# Antibody Fv design against an LprI-like protein

The target is a lysozyme inhibitor LprI-like N-terminal domain-containing protein from Paracoccaceae.

Target sequence: MTRPILSATLLCLWALPALSQTPDCANTMVQYELNICAEMDWQEADDDLNRAYKEVMAEMKAMDTNLPPELQGAEDALRSAQRAWIDYRDANCSTAGFQMRGGSAERLVVYGCLRQMTLERTEELRALVAF

Starting Fv, numbered sequentially along each chain: VH: EVQLLESGGGVVQPGGSLRLSCAASGFTLSNHTMNWVRQAPGRGLEWVSAIRRRDGKTYYADSVKGRFTISRDNSKNTLYLQMNSLRAEDTAVYYCAKHSIQKIVSGITTVMDYWGQGTLVTVSS VL: DIVMTQSPLSLPVTPGEPASISCRSSQSLLNTIGYNKLDWYLQKPGQSPQLLIYLASNRLSGVPDRFSGSGSGTDFTLKISRVEAEDVGVYYCMQAFVKPYTFGQGTRLEIK

A model of the two together, with the target as the first chain:
Amino acid sequence: MTRPILSATLLCLWALPALSQTPDCANTMVQYELNICAEMDWQEADDDLNRAYKEVMAEMKAMDTNLPPELQGAEDALRSAQRAWIDYRDANCSTAGFQMRGGSAERLVVYGCLRQMTLERTEELRALVAF
Amino acid sequence: EVQLLESGGGVVQPGGSLRLSCAASGFTLSNHTMNWVRQAPGRGLEWVSAIRRRDGKTYYADSVKGRFTISRDNSKNTLYLQMNSLRAEDTAVYYCAKHSIQKIVSGITTVMDYWGQGTLVTVSS
Amino acid sequence: DIVMTQSPLSLPVTPGEPASISCRSSQSLLNTIGYNKLDWYLQKPGQSPQLLIYLASNRLSGVPDRFSGSGSGTDFTLKISRVEAEDVGVYYCMQAFVKPYTFGQGTRLEIK
């Protein structure tokens, strides 16, 4: 019947509401919510990039199929370019974040950089196979 | 509390049309990516369509592209699926499902964690 | 579309024994951020699907710790350390890497 209620109350700070709740990204002015919203925006841009990459890769494979073996290499070139681009993206946006190093806006700057580079890369990829 | 209630299912002949609704409560619909997922009787799950949070970009499975239209009405907090040119293979229970944020060690992700009860669509002559 | 292949498709289990379900994708589910975009769902008889595991290995809050997920790239596994009667249903893996999202065929877990 008697239980240590104080211990349960202190452990309730592990409660999920703040961690599981999506911020109101249209209206928030709170820095940590802005950071979450920017991260979501980057991940949505990454989802679109992966779709574009899959489509362009299919075209590169088809191009290689139509080439003699000694002239093939479109698939490998695209794969190599994308791997290099990911490394460049990460280093570039880490550099951009140093303008706000140690502050609450550092993550916002990094995610904004990541998103913008991802949107631009998506357009570059689609331009490779534009009809 | 998050609740999703699908409605608008029924029996329709091939070539017919039907509009499904998903009434949302406990959250703002436009702040979350929303999905339709279907399950033919005795069969597995098939993702059908999504509408992205905020900007409303839409996505479709190839099996329904050009025939189905996902939309939302933010003033009614309601998700819709307009289904045209229905075929027998569209017979299924249709679920709406909501994405939510989950925190992980290195950041965040979004997951399809809340599902409605479903509404049955039967396409037969 | 990314094809998701589950095995086994039928899994009779004695209560208290372990269970293991395999899921294989036709291409890597690792995105450019470094996440394996593979989720596990359970559909209990007469119910809507419920999320168990996300990003291959993270349990959703409220999911018992007897459930665990592992794997990366193209090969993933869901394990139940000791099956209980309430675990009966159909288990689905789903790739969330690119739209259209796709599910495995399902694994029916049942008590024998």

Every structure and binding outcome here is computed, and none has been measured.

## The helix from Trp42 to Asp48

Heavy Y59I replaces a CDR2 tyrosine that hydrogen-bonds to target Asp48. Predicted binding is greatly reduced, and the model cannot place the variant on the target with confidence. Isoleucine has neither the reach of tyrosine nor a polar group to offer the carboxylate, which may be part of the reason. The starting design stays.

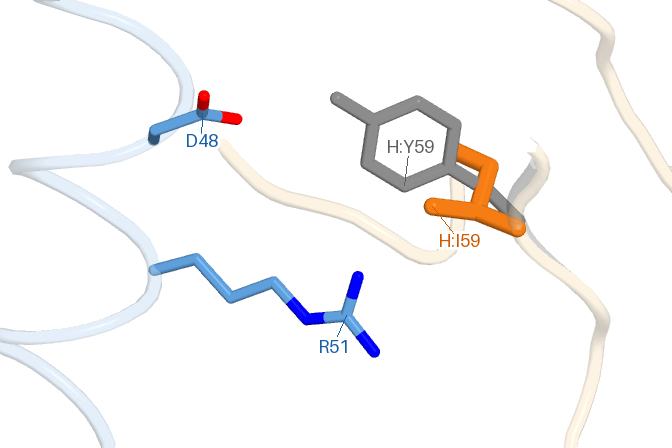
Heavy Y59I overlaid on the earlier pose near target Asp48 and Arg51, with the old side chain gray, the new one orange and target residues blue. Only one of the repeated predictions is pictured each time, with dashes for its possible hydrogen bonds; the discussion ignores those that don't recur across predictions.

Light I33V shortens a CDR1 side chain that rests against target Trp42, Gln43 and Asp46. This swap reduces predicted binding and is dropped. Of those partners, valine keeps only Trp42. Heavy Ile108 also loses touch with target Met40, and light Thr32 no longer nestles against target Asp46, although heavy Tyr59 picks up target Arg51. The extra carbon of isoleucine probably helps seat the loop along the helix.

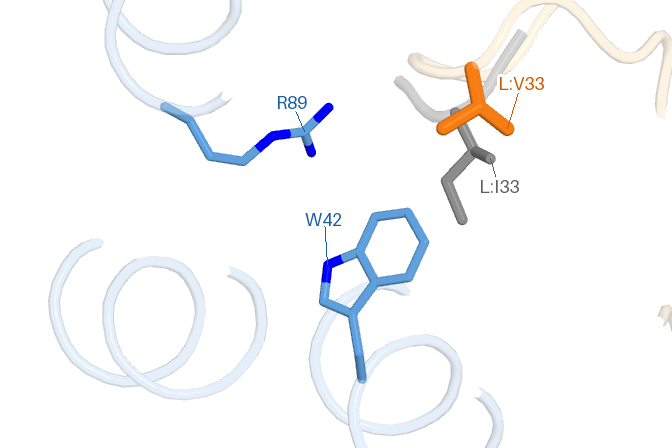
Light I33V with target Trp42 and Arg89, the old binder overlaid on the new pose.

## Heavy CDR3 and the surrounding loops

Heavy I101V makes the same trim in CDR3, where Ile101 lies against target Thr22 and Met40 and hydrogen-bonds to Thr22 through its backbone. Predicted binding is improved, making this the best design so far. Valine holds all of those contacts and adds target Ile36. The smaller branched side chain seems to fit more snugly between the target's loop and helix.

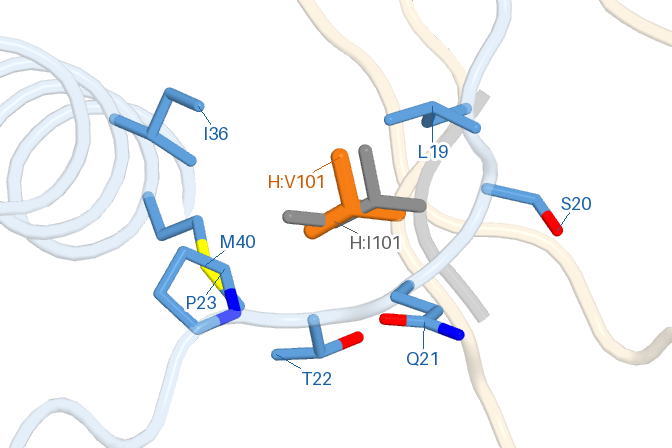
Heavy I101V among target Gln21, Thr22, Ile36 and Met40.

Heavy R54S + light V98Y alters a CDR2 arginine that touches target Cys25 and a CDR3 valine that touches target Asn50. Together they improve predicted binding, and both are carried forward with heavy Val101. Heavy Ser54 hydrogen-bonds to target Glu44, while light Tyr98 spreads across target Asn50, Arg51 and Lys54. Elsewhere, heavy Thr110 meets target Met40, light Asp1 forms a salt bridge with target Arg51, and light Gln27 trades its packing against target Lys54 for a hydrogen bond. A ring is a good partner for the long stems of arginine and lysine, but either swap could account for the gain.

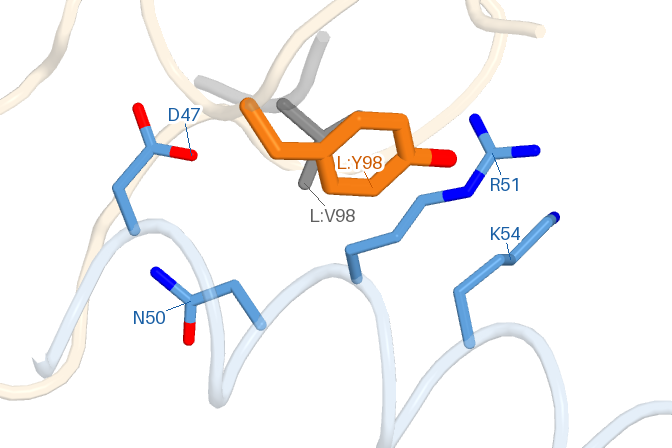
Light V98Y beside target Asp47, Asn50, Arg51 and Lys54.

In heavy I108N + light N31H, the isoleucine being replaced leans on target Glu39 and Met40, with backbone hydrogen bonds to Glu39 and Gln43. The light CDR1 asparagine only grazes target Asp46 and Asn50. Predicted binding is sharply reduced, no reliable pose emerges, and neither swap is kept. A polar side chain next to Met40 is a plausible cause, though the histidine may contribute too.

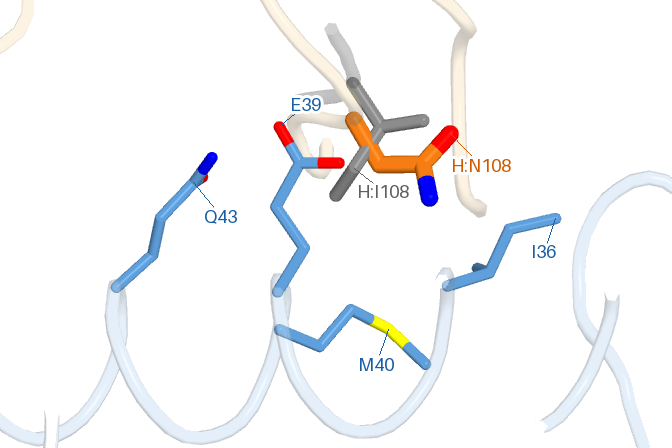
Heavy I108N overlaid on the earlier pose near target Ile36, Glu39, Met40 and Gln43.

Heavy V101Y + light Y98W enlarges the valine that sits against target Thr22, Ile36 and Met40, and the tyrosine that covers target Asn50, Arg51 and Lys54. The pair is set aside, with predicted binding much reduced. Light Trp98 keeps the same partners. Heavy Tyr101 lies along target Gln21, Thr22, Pro23 and Ile36 and bonds to the Gln21 backbone, but gives up Met40 and the backbone bond to Thr22. Heavy Ile108 gains target Ile36, and light Lys99 loses a salt bridge to target Asp47. The ring at heavy 101 may be too large for its site, although this variant cannot separate the swaps.

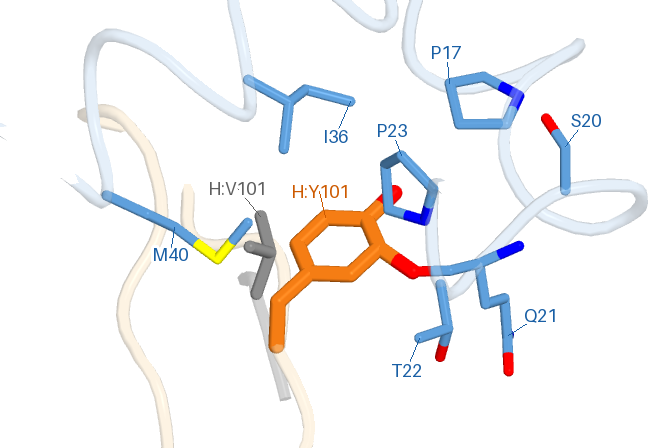
Heavy V101Y with target Gln21, Thr22, Pro23, Ile36 and Met40.

Light K37R exchanges one positive residue for another at a CDR1 position with no lasting target contact. Predicted binding is essentially unchanged, so the lysine stays. Arginine does not engage the target either, which probably explains the lack of effect.

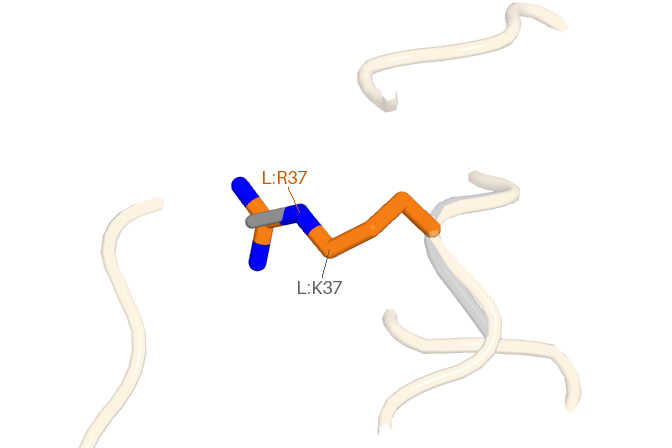
Light K37R, the old binder overlaid on the new pose, with no target residue close enough to draw.

Heavy I108R changes only the isoleucine that lies on target Glu39 and Met40 and bonds through its backbone to Glu39 and Gln43. The result is a large reduction in predicted binding, and the swap is discarded. The model finds no dependable pose, even though the nearby glutamate might seem to invite a positive charge. Taken with the asparagine variant, this suggests that the position needs a nonpolar side chain, perhaps to keep the backbone bonds aligned.

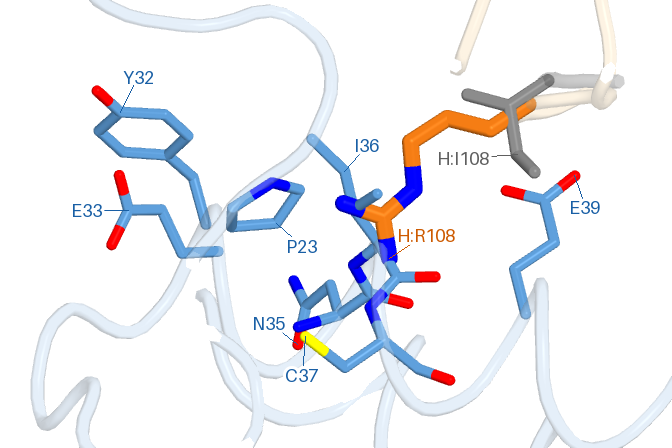
Heavy I108R overlaid on the earlier pose near target Tyr32, Ile36 and Glu39.

Heavy S106L + heavy T109A changes the CDR3 residues near Ile108: a serine with no persistent target contact and a threonine that just brushes target Gln43. The variant leaves predicted binding about the same and is not adopted. Neither the leucine nor the alanine settles against the target, so these side chains appear to matter little to the interface.

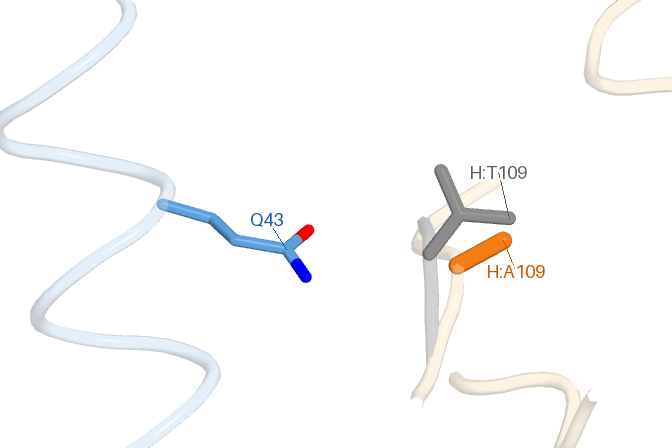
Heavy T109A beside target Gln43.

Heavy G107Y puts a ring in place of a glycine that makes only glancing contact with target Glu39. Predicted binding is reduced, and glycine is retained. The tyrosine does no more than skim Glu39, and light Thr32 loses its close fit against target Asp46. The local contacts do not explain the result, though the loop may depend on the backbone freedom of glycine.

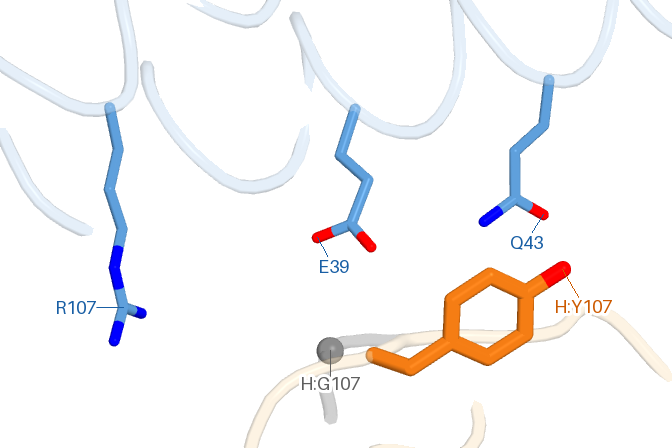
Heavy G107Y near target Glu39, Gln43 and Arg107.

## Around Asp46, Asp48 and Asn50

Light F97Y adds a hydroxyl to a CDR3 ring that rests on target Asn50. There is no clear change in predicted binding, and phenylalanine stays. Tyrosine rests on the same residue without a new hydrogen bond, so the ring itself probably supplies the contact.

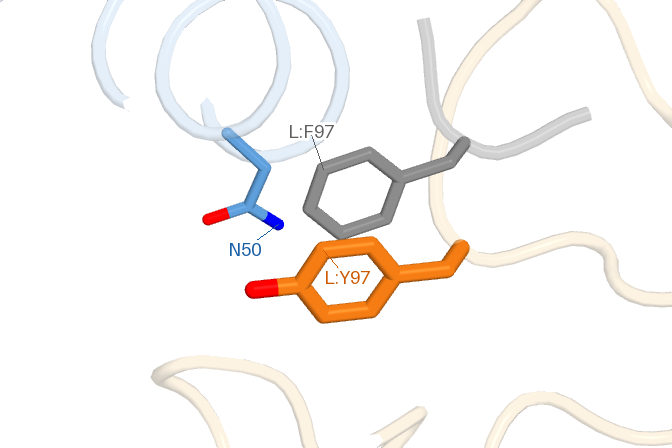
Light F97Y against target Asn50.

Heavy N31S + light T32I swaps a residue in each CDR1. Heavy Asn31 touches target Asp24. Light Thr32 hydrogen-bonds to target Asp46 and Arg89, bonds to Arg89 through its backbone as well, and fits against Asp46 and Ile86. Predicted binding is heavily reduced, and both swaps are dropped.

Heavy Ser31 hydrogen-bonds to target Asp24 and to the backbone of Cys25 and Ala26, and heavy Thr28 and Thr33 gain bonds to target Asp24 and Glu44, respectively. However, light Ile32 keeps only target Ile86, and heavy Arg52 and Arg53 lose their salt bridges to target Glu44. The new bonds apparently do not make up for the lost ones, but the cost cannot be assigned to one swap.

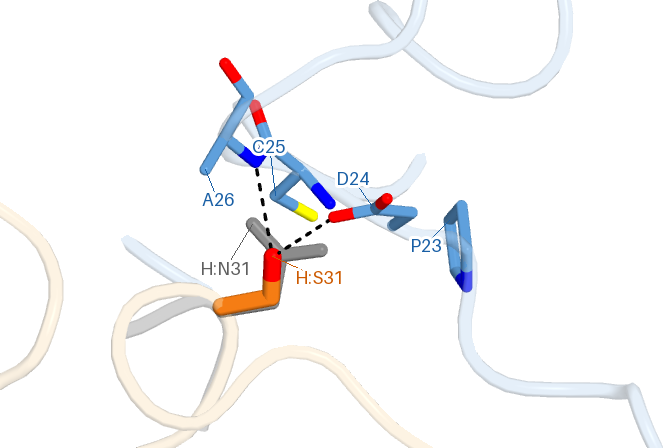
Heavy N31S with target Pro23, Asp24, Cys25 and Ala26, the old binder overlaid on the new pose.

Light Y101H replaces a CDR3 tyrosine that scarcely reaches target Asp47. Predicted binding is effectively unchanged, and the best design so far stands. Histidine makes no sustained contact, which suggests that the tyrosine's light touch adds little.

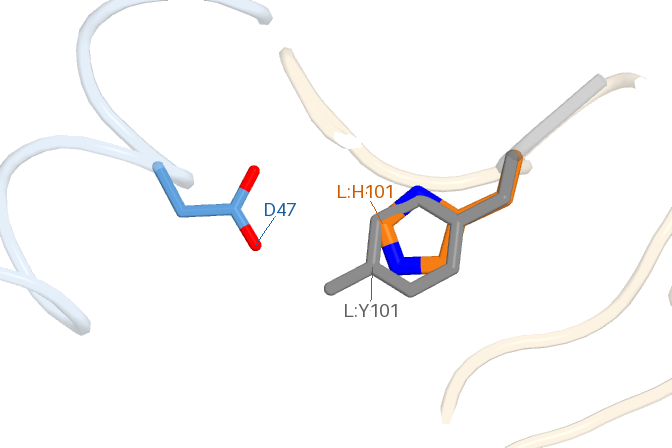
Light Y101H near target Asp47.

Heavy Y59R offers a positive charge in place of the tyrosine that hydrogen-bonds to target Asp48. With it, predicted binding is reduced, so tyrosine remains. Arginine does form a salt bridge with Asp48, but it also comes close to the like charge of target Arg126. Light Asp1 and Lys99 lose their salt bridges to target Arg51 and Asp47, respectively. Read alongside the isoleucine variant, this suggests that the site suits a long, uncharged hydrogen-bond donor.

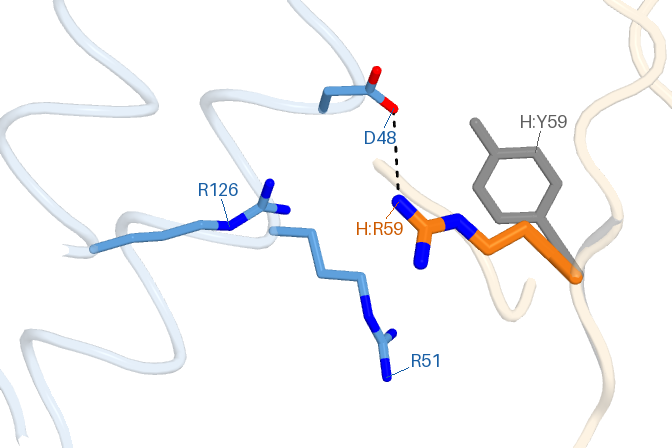
Heavy Y59R with target Asp48, Arg51 and Arg126, the old binder overlaid on the new pose.

Light T32A trims the threonine that hydrogen-bonds to target Asp46 and Arg89 and sits against Asp46 and Ile86. This reduces predicted binding and is not kept. Like isoleucine at this position, alanine holds on to Ile86 alone. Because a larger and a smaller nonpolar residue both lose the polar contacts, the hydroxyl is probably what matters.

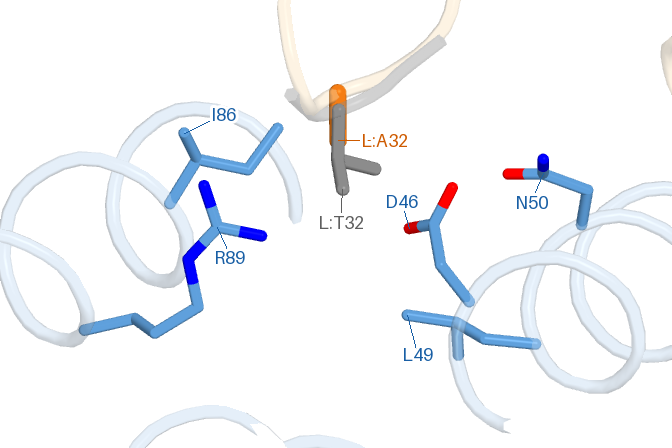
Light T32A among target Asp46, Asn50, Ile86 and Arg89.

## The surface around Lys54

Light Q27W replaces a CDR1 glutamine that hydrogen-bonds to target Lys54. Predicted binding is improved, and the variant becomes the best design so far. Tryptophan gives up that bond and lies across target Tyr53, Lys54 and Met57. Light Ile2 now meets target Lys54, light Tyr98 reaches target Asp47, and light Lys99 adds a backbone bond to Asp47. Covering an aromatic ring, a lysine stem and a methionine is probably worth more than an exposed hydrogen bond.

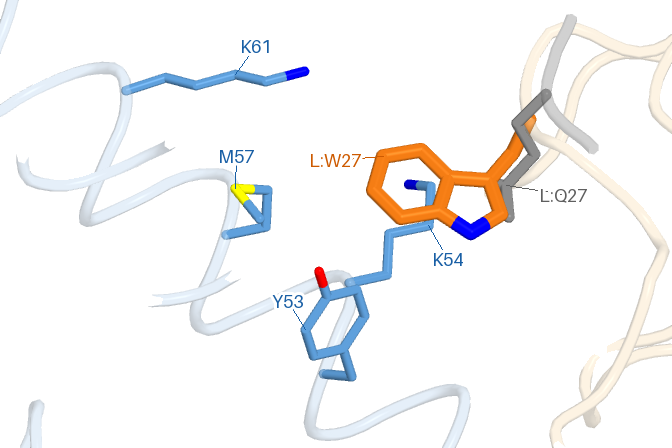
Light Q27W beside target Tyr53, Lys54, Met57 and Lys61.

## The assembled interface

The best design overall carries heavy R54S + heavy I101V + light Q27W + light V98Y. Its predicted binding is greatly improved over the start, and its interface is modelled with confidence.

Final sequence: VH: EVQLLESGGGVVQPGGSLRLSCAASGFTLSNHTMNWVRQAPGRGLEWVSAIRRSDGKTYYADSVKGRFTISRDNSKNTLYLQMNSLRAEDTAVYYCAKHSVQKIVSGITTVMDYWGQGTLVTVSS VL: DIVMTQSPLSLPVTPGEPASISCRSSWSLLNTIGYNKLDWYLQKPGQSPQLLIYLASNRLSGVPDRFSGSGSGTDFTLKISRVEAEDVGVYYCMQAFYKPYTFGQGTRLEIK

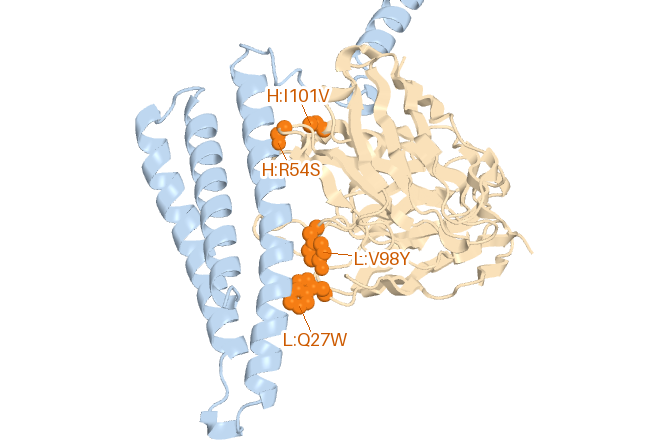
The whole final complex, with the target pale blue, the binder pale orange and side chains that differ from the start as orange spheres.

## What this target wants

The predictions favor compact nonpolar side chains around target Ile36 and Met40: valine at heavy 101 and isoleucine at heavy 108, with a flexible glycine at heavy 107. Light 33 does better with isoleucine than valine along target Trp42, Gln43 and Asp46. The stretch from target Asn50 to Met57 suits rings, with tryptophan at light 27, phenylalanine or tyrosine at light 97, and tyrosine at light 98, although that tyrosine was only introduced together with heavy Ser54.

The acidic residues call for well-placed polar partners. The predictions favor threonine at light 32 for target Asp46 and the neighboring Arg89, and tyrosine at heavy 59 for target Asp48. In the final model, heavy Arg52, Arg53 and Lys57 form salt bridges across target Asp41, Glu44 and Asp48, and light Lys99 pairs with target Asp47, though none of these was swapped.

The predictions argue against polar or charged side chains at heavy 108, removing the hydroxyl at light 32 or heavy 59, and a ring at heavy 107 or, less certainly, heavy 101. A nearby carboxylate is not enough reason to add arginine. The swaps tried at light 37 and 101 and heavy 106 and 109, which have little or no target contact, make little difference to predicted binding.